# Shaping a minibinder against oligoribonuclease

The target is oligoribonuclease from Photorhabdus laumondii subsp. laumondii.

Target sequence: MSKSEHNLIWIDLEMTGLDPERDRIIEIATIVTDANLNILDEGPVIAVHQSDEQLALMDKWNVRTHTGSGLVERVKASKIDDREAEKATIEFLEKWVPAGASPICGNSVSQDRRFLFRYMPELEAYFHYRYLDVSTLKELARRWKPEILAGLKKQNTHQALDDIRESVAELAYYREHFIQL

Starting binder sequence: SDFTPEEMEEIFRVGFAKIKSEFETILLLYPDSSEEELREIFKEFMGENHVFDLDFKVFMEYRRRKKAQ

Predicted starting complex, target first:
Amino acid sequence: MSKSEHNLIWIDLEMTGLDPERDRIIEIATIVTDANLNILDEGPVIAVHQSDEQLALMDKWNVRTHTGSGLVERVKASKIDDREAEKATIEFLEKWVPAGASPICGNSVSQDRRFLFRYMPELEAYFHYRYLDVSTLKELARRWKPEILAGLKKQNTHQALDDIRESVAELAYYREHFIQL
Amino acid sequence: SDFTPEEMEEIFRVGFAKIKSEFETILLLYPDSSEEELREIFKEFMGENHVFDLDFKVFMEYRRRKKAQ
Repeated sequence: MSKSEHNLIWIDLEMTGLDPERDRIIEIATIVTDANLNILDEGPVIAVHQSDEQLALMDKWNVRTHTGSGLVERVKASKIDDREAEKATIEFLEKWVPAGASPICGNSVSQDRRFLFRYMPELEAYFHYRYLDVSTLKELARRWKPEILAGLKKQNTHQALDDIRESVAELAYYREHFIQL
Repeated sequence: SDFTPEEMEEIFRVGFAKIKSEFETILLLYPDSSEEELREIFKEFMGENHVFDLDFKVFMEYRRRKKAQ
């Protein structure tokens, strides 16, 4: 399998909250698939360092979630900042996808893109401006064929690569059960 | 340990993207299930993790508020 303009970049960010102006990226992971949703390679999973003061701004939900998963500990121990995480991610993507070729792919990725625009602008620009957002199909399925949603199962481990693999699998599920080819 | 009403409102806002969509899917598919049944259904859809009891408590409060409307 080789570099192609048709390969797709799947991304997941973990953040300290929903407001890009106040909140920060604490983890980034990417996966590249081909156009048929076969995984070609998995990128680095990077905990992004943030100060104790920044982490203290998280609401109770995010504190419990990220502390319990071990992410807070990894973030505090990390020596990798936003810029370094961005550079490592682009280095991975360059092996598989030309700059500007892939839409940003994932679940609810407009939120991820808002954070990338502010904190990882070179990575943000690496994507085509279009979106492949699996949540759009979920919203349509909810309204037009809700019975297929019973077939979706998650492990919900809060592991970044698992979340991305689930998004790819979810799109493949919609391809089989919701989209008429 | 428990969240205030204000904290619950913030949780519904902060967790909006992925968690709220899953909650609404479960409520759509199983509108009349008991709490005991919903706990098992919730586990099948969301998986078990270190915050399962918290997630389920928030889900049940979300359900209560939707029914009150």

All structures and outcomes described here are a model's predictions, unverified by measurement.

## The face toward target residues 138–154

Note that the binder mutant S1->A/E24->D is expected to leave the complex about as stable as before. Old or new, the side chain at the N-terminus only grazes target R64, and the one at position 24 in helix 1 only grazes target R142. The starting design remains the baseline.

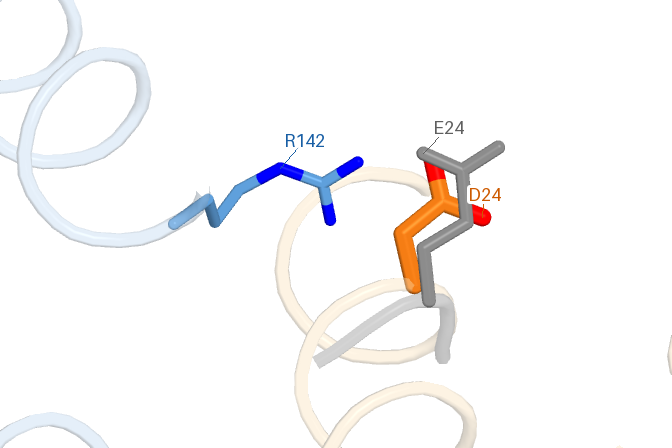
E24->D near target R142, with the old side chain gray, the new one orange and the target blue. Each close-up shows one of several predicted models, with close polar atoms joined by dashes; the text counts only contacts that most of the models share.

Computed for A17->D/L29->I/F45->W: weaker binding, so the baseline stays. In helix 1, D17 gains contact with target L18, while I29 keeps target L149 and A150. In helix 2, the larger W45 shifts from that pair to target L152 and K153. Binder V14 loses target L18, and binder H50 loses hydrogen bonds to the target backbone. No single mutation can be blamed.

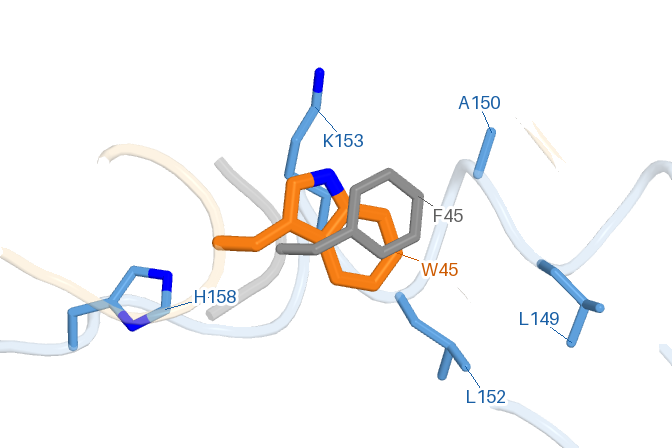
F45->W among target L149, A150, L152 and K153.

Set against the baseline, I11->V/T25->D/D53->E is predicted to bind better and replaces it. In helix 1, D25 still touches target L149 and adds salt bridges to target K138 and R142, a plausible source of the gain. The smaller V11 keeps target W61, and E53 in helix 3 makes no lasting contact.

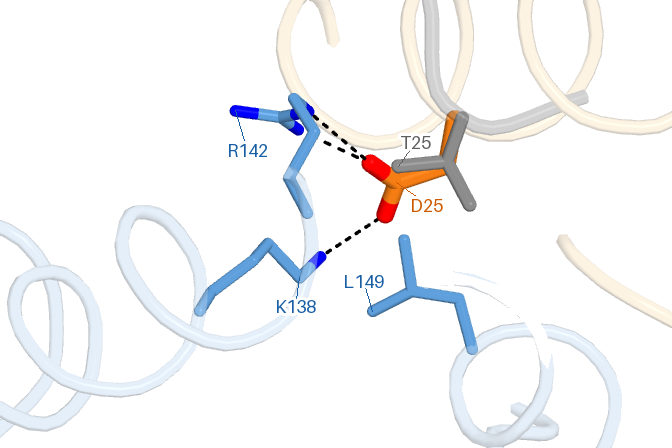
T25->D with target K138, R142 and L149.

Our calculations indicate that S21->D/F45->Y disfavors complex formation, so it is dropped. Binder S21 in helix 1 hydrogen-bonds to target R142. D21 forms salt bridges with target K138 and R142 but also approaches target E139, whose negative charge may repel it. Meanwhile, binder Y45 trades nonpolar packing for a hydrogen bond to the backbone of target L149.

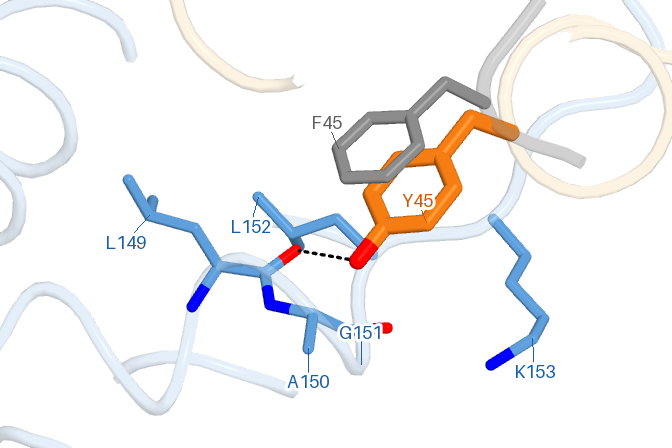
F45->Y beside the target stretch from L149 to K153.

## The patch around target W61

In terms of binding, F12->Y/D55->N presumably makes the binder far superior, and it becomes the baseline. Position 12 in helix 1 has no steady contact either way, and N55 in helix 3 hydrogen-bonds to target W61 as D55 did. Binder V11, V14 and K18 gain packing on target K60, W61 and L18, respectively, though K18 loses its salt bridge to target D12. Helix 1 may sit better, but the mutated residues' own contacts do not explain the gain.

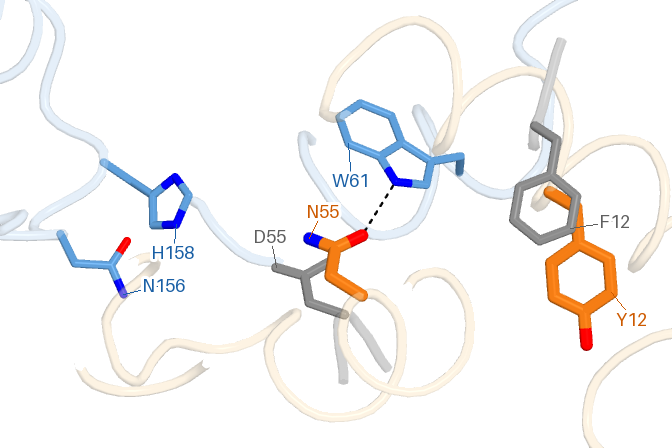
F12->Y/D55->N with target W61, N156 and H158.

Note that F3->M/V11->H is expected to weaken the complex greatly, so it is not kept. In the binder's opening loop, F3 lies against target K60 and R64, whereas M3 hardly reaches R64. Binder H11 keeps target W61 but loses K60. The original side chains probably suit the long hydrocarbon stems of these basic residues better.

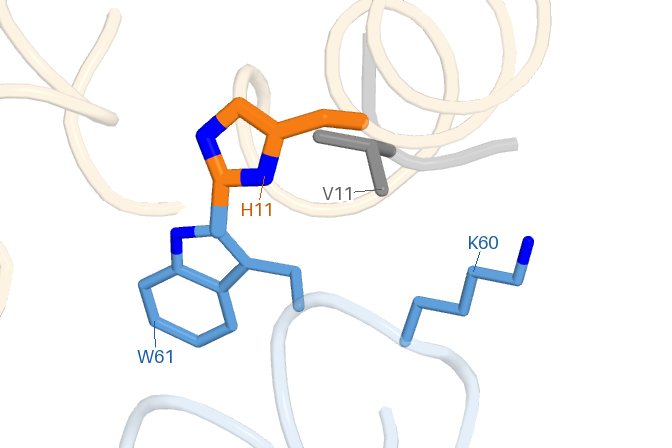
V11->H next to target K60 and W61.

Computed for E10->F/L54->I: much weaker binding, leaving the baseline in place. In helix 1, F10 largely loses the contact E10 makes with target D59. In helix 3, L54 rests on target W61 and R64, but I54, which branches closer to the backbone, only brushes R64. Binder V11 and V14 also lose contacts, suggesting that the whole patch loosens.

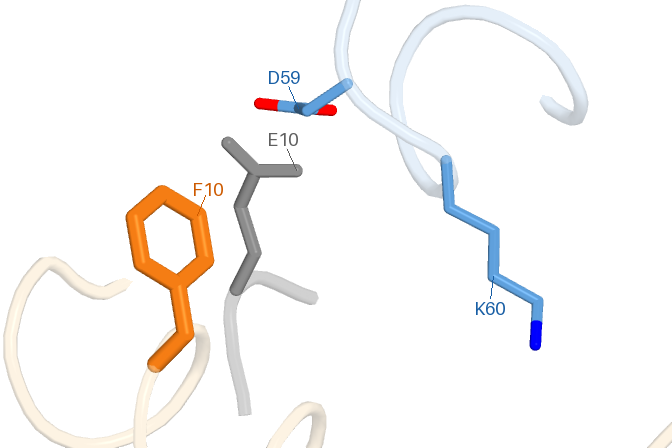
E10->F near target D59 and K60.

## Helix 1 and the flanking loops

Compared with the baseline, F3->L/V11->I/L29->R is predicted to bind far worse and is discarded. The model cannot place this mutant reliably, so its contacts are unknown. Binder L29 normally covers target L149 and A150, a nonpolar spot that may reject arginine, though the mutations facing target K60 could also contribute.

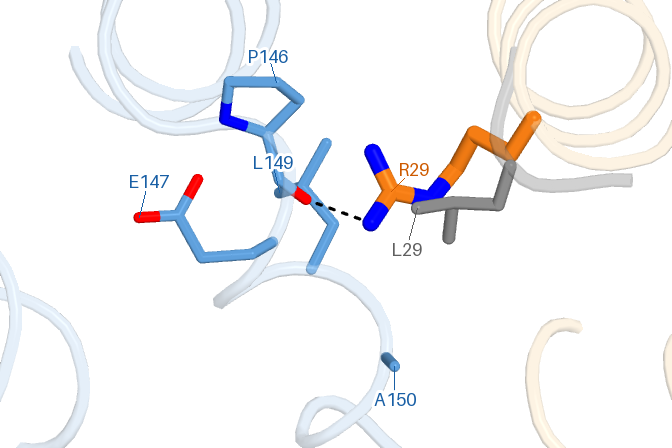
L29->R with target P146, E147, L149 and A150.

Our calculations indicate that E7->N/E48->Y strongly disfavors the complex, and the baseline holds. Binder E7 in helix 1 packs against target K60 and pairs with its charge; the shorter, neutral N7 does neither. Loop position 48 keeps its backbone hydrogen bond to target N156, making position 7 the likelier cause.

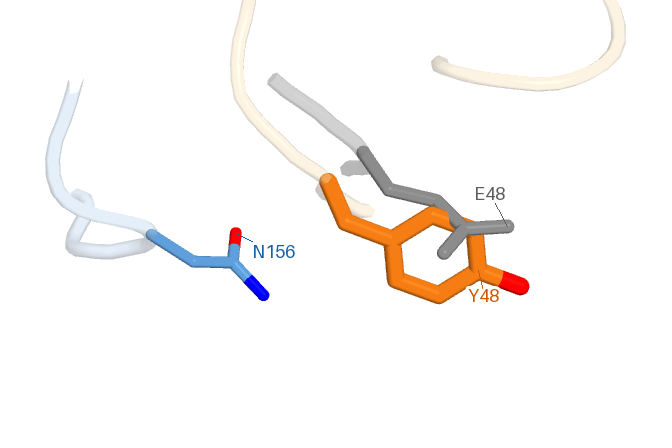
E48->Y beside target N156.

For binding, L28->A/E44->N is presumably inferior to the baseline, so it is set aside. Binder L28 reaches from helix 1 to target R142 and P146, and alanine seems too short to do so. Position 44 in helix 2 merely skims target K153 and K154 in both forms.

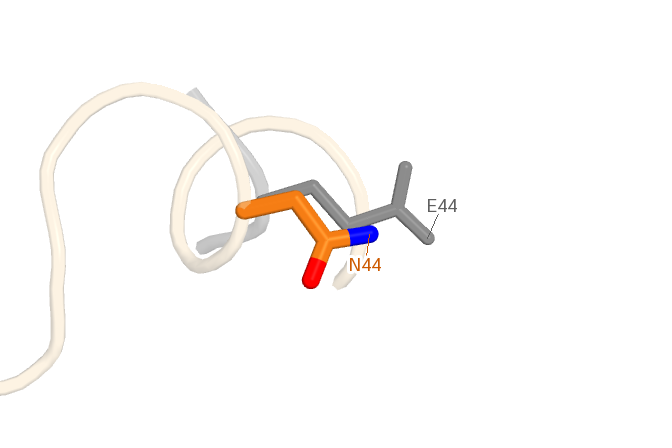
E44->N, with no target residue close enough to draw.

Note that S21->W/V51->G is expected to weaken the complex sharply and is not carried forward. Binder W21 gives up serine's hydrogen bonds with target R142 and leans on target E139. Glycine at loop position 51 removes the packing on target R64 and T65. Its neighbor H50 also loses hydrogen bonds to the target backbone, perhaps because the loop becomes more flexible.

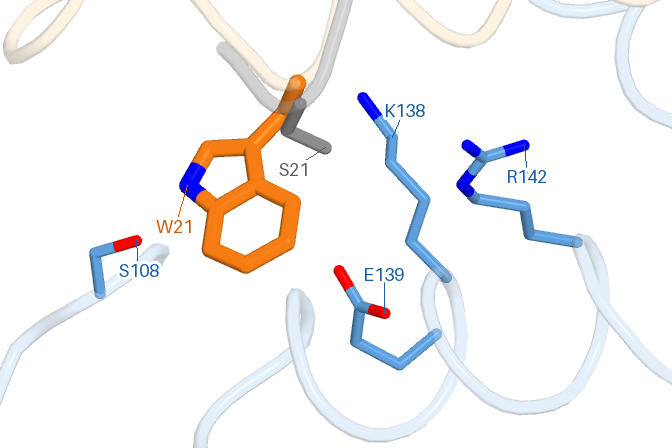
S21->W among target S108, K138, E139 and R142.

Computed for D2->M/L29->H: far weaker binding, so the baseline is unchanged. No dependable bound arrangement emerges. Methionine cannot reproduce the salt bridge from binder D2 to target R64, and histidine puts a polar ring where leucine meets target L149 and A150. Either could matter.

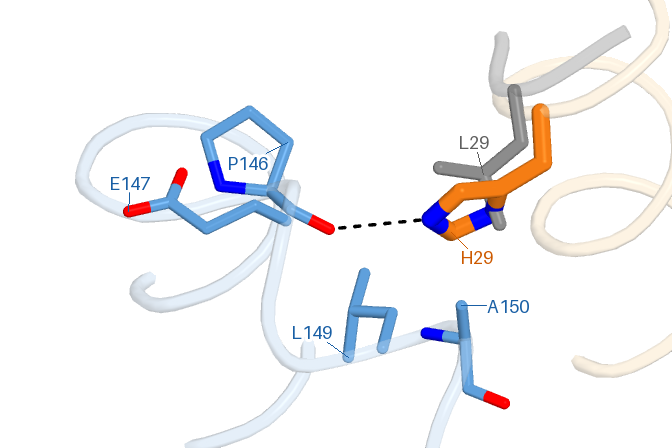
L29->H with target P146, E147, L149 and A150.

## The basic pair, target K138 and R142

Set against the baseline, D25->W/F45->N shows far poorer modelled binding and is rejected. Binder W25 lies on target L149 and A150 but forfeits both salt bridges, while binder L29 loses its contact with L149. Binder N45 adds hydrogen bonds to target K153 and the K154 backbone, apparently too little to compensate.

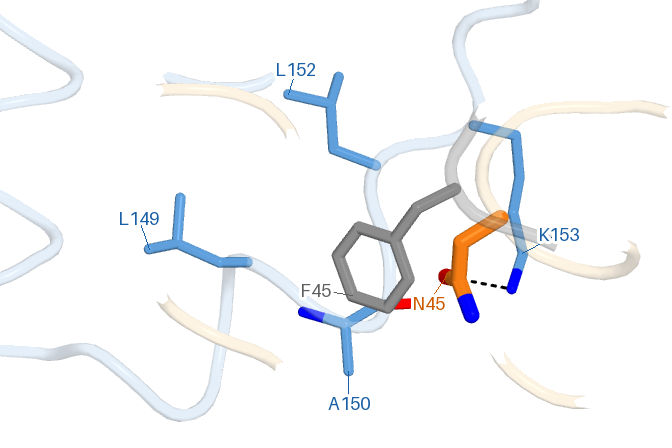
F45->N near target L149, A150, L152 and K153.

Our calculations indicate that V11->I/D25->T, which restores two starting residues, strongly disfavors binding, so the baseline stands. Binder I11 touches target K60 and W61 just as valine does. Binder T25 keeps target L149 but loses the salt bridges to K138 and R142. This again points to the charge at position 25, although binder D2 also loses its bridge to target R64.

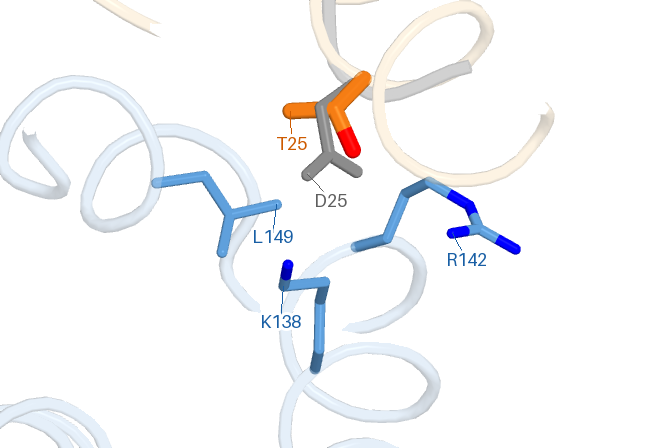
D25->T with target K138, R142 and L149.

## The middle of helix 1

In terms of binding, E10->D/I19->Y is presumably on par with the baseline, which is retained. The shorter binder D10 scarcely reaches target D59, while Y19 contacts target W61 as isoleucine does. New hydrogen bonds from binder G47 and N49 to the target backbone may offset packing lost along helix 1.

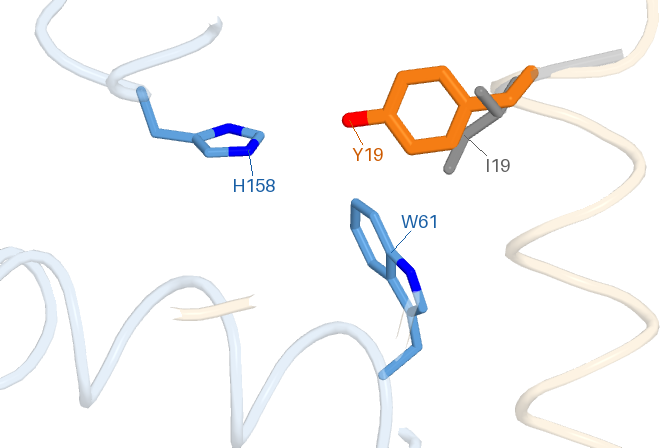
I19->Y with target W61 and H158.

Note that F16->V/I19->L is expected to strengthen the complex, making it the new baseline. Binder position 16 has no steady target contact before or after, and L19 touches target W61 less than I19 does. The contacts do not explain this improvement.

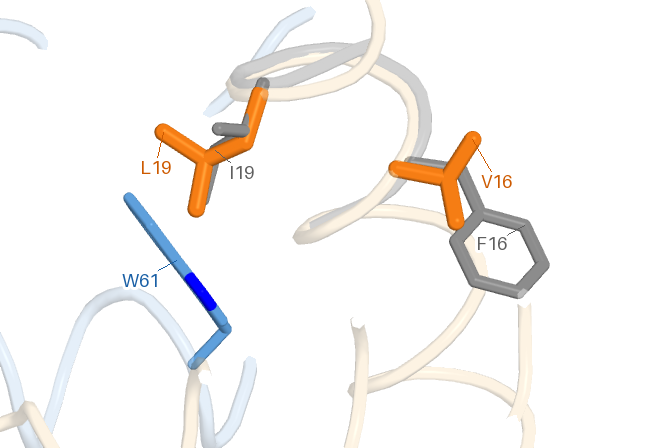
F16->V/I19->L with target W61.

## The interface as a whole

The best design carries I11->V/F12->Y/F16->V/I19->L/T25->D/D53->E/D55->N and is predicted to bind far better than the start.

Final binder sequence: SDFTPEEMEEVYRVGVAKLKSEFEDILLLYPDSSEEELREIFKEFMGENHVFELNFKVFMEYRRRKKAQ

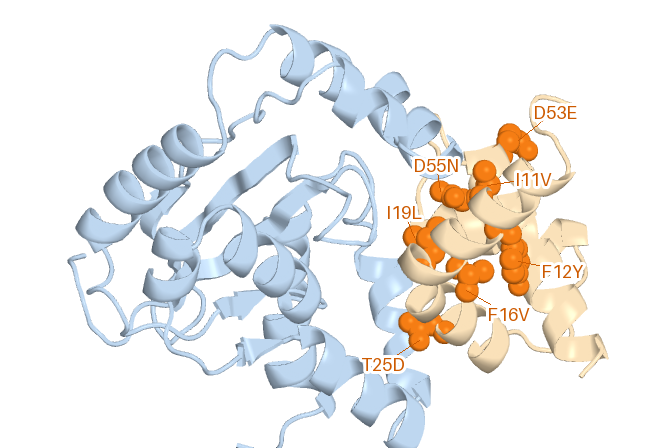
The final complex, with the target pale blue, the binder pale orange and side chains that differ from the start as orange spheres.

At target K138 and R142, the predictions favor acidic binder residues at 22 and 25, with a small, neutral hydrogen-bonding side chain at 21. Beside them, binder leucines 28 and 29 cover the nonpolar target residues P146, L149 and A150. Phenylalanine remains the preference at binder position 45, which joins E44 against target K153.

Around target K60, W61 and R64, the predictions favor nonpolar packing from binder F3, V11, V14, V51 and L54, flanked by acidic D2 and E7. Binder N55 offers a neutral hydrogen-bond partner to target W61, and binder H50 bonds to the nearby target backbone.

The predictions argue against losing the charge at binder position 25, placing polar residues at 29, adding bulk or an acid at 21, and trimming the side chains at 7, 28 or 51. Since every mutant combines mutations, each of these preferences is an inference.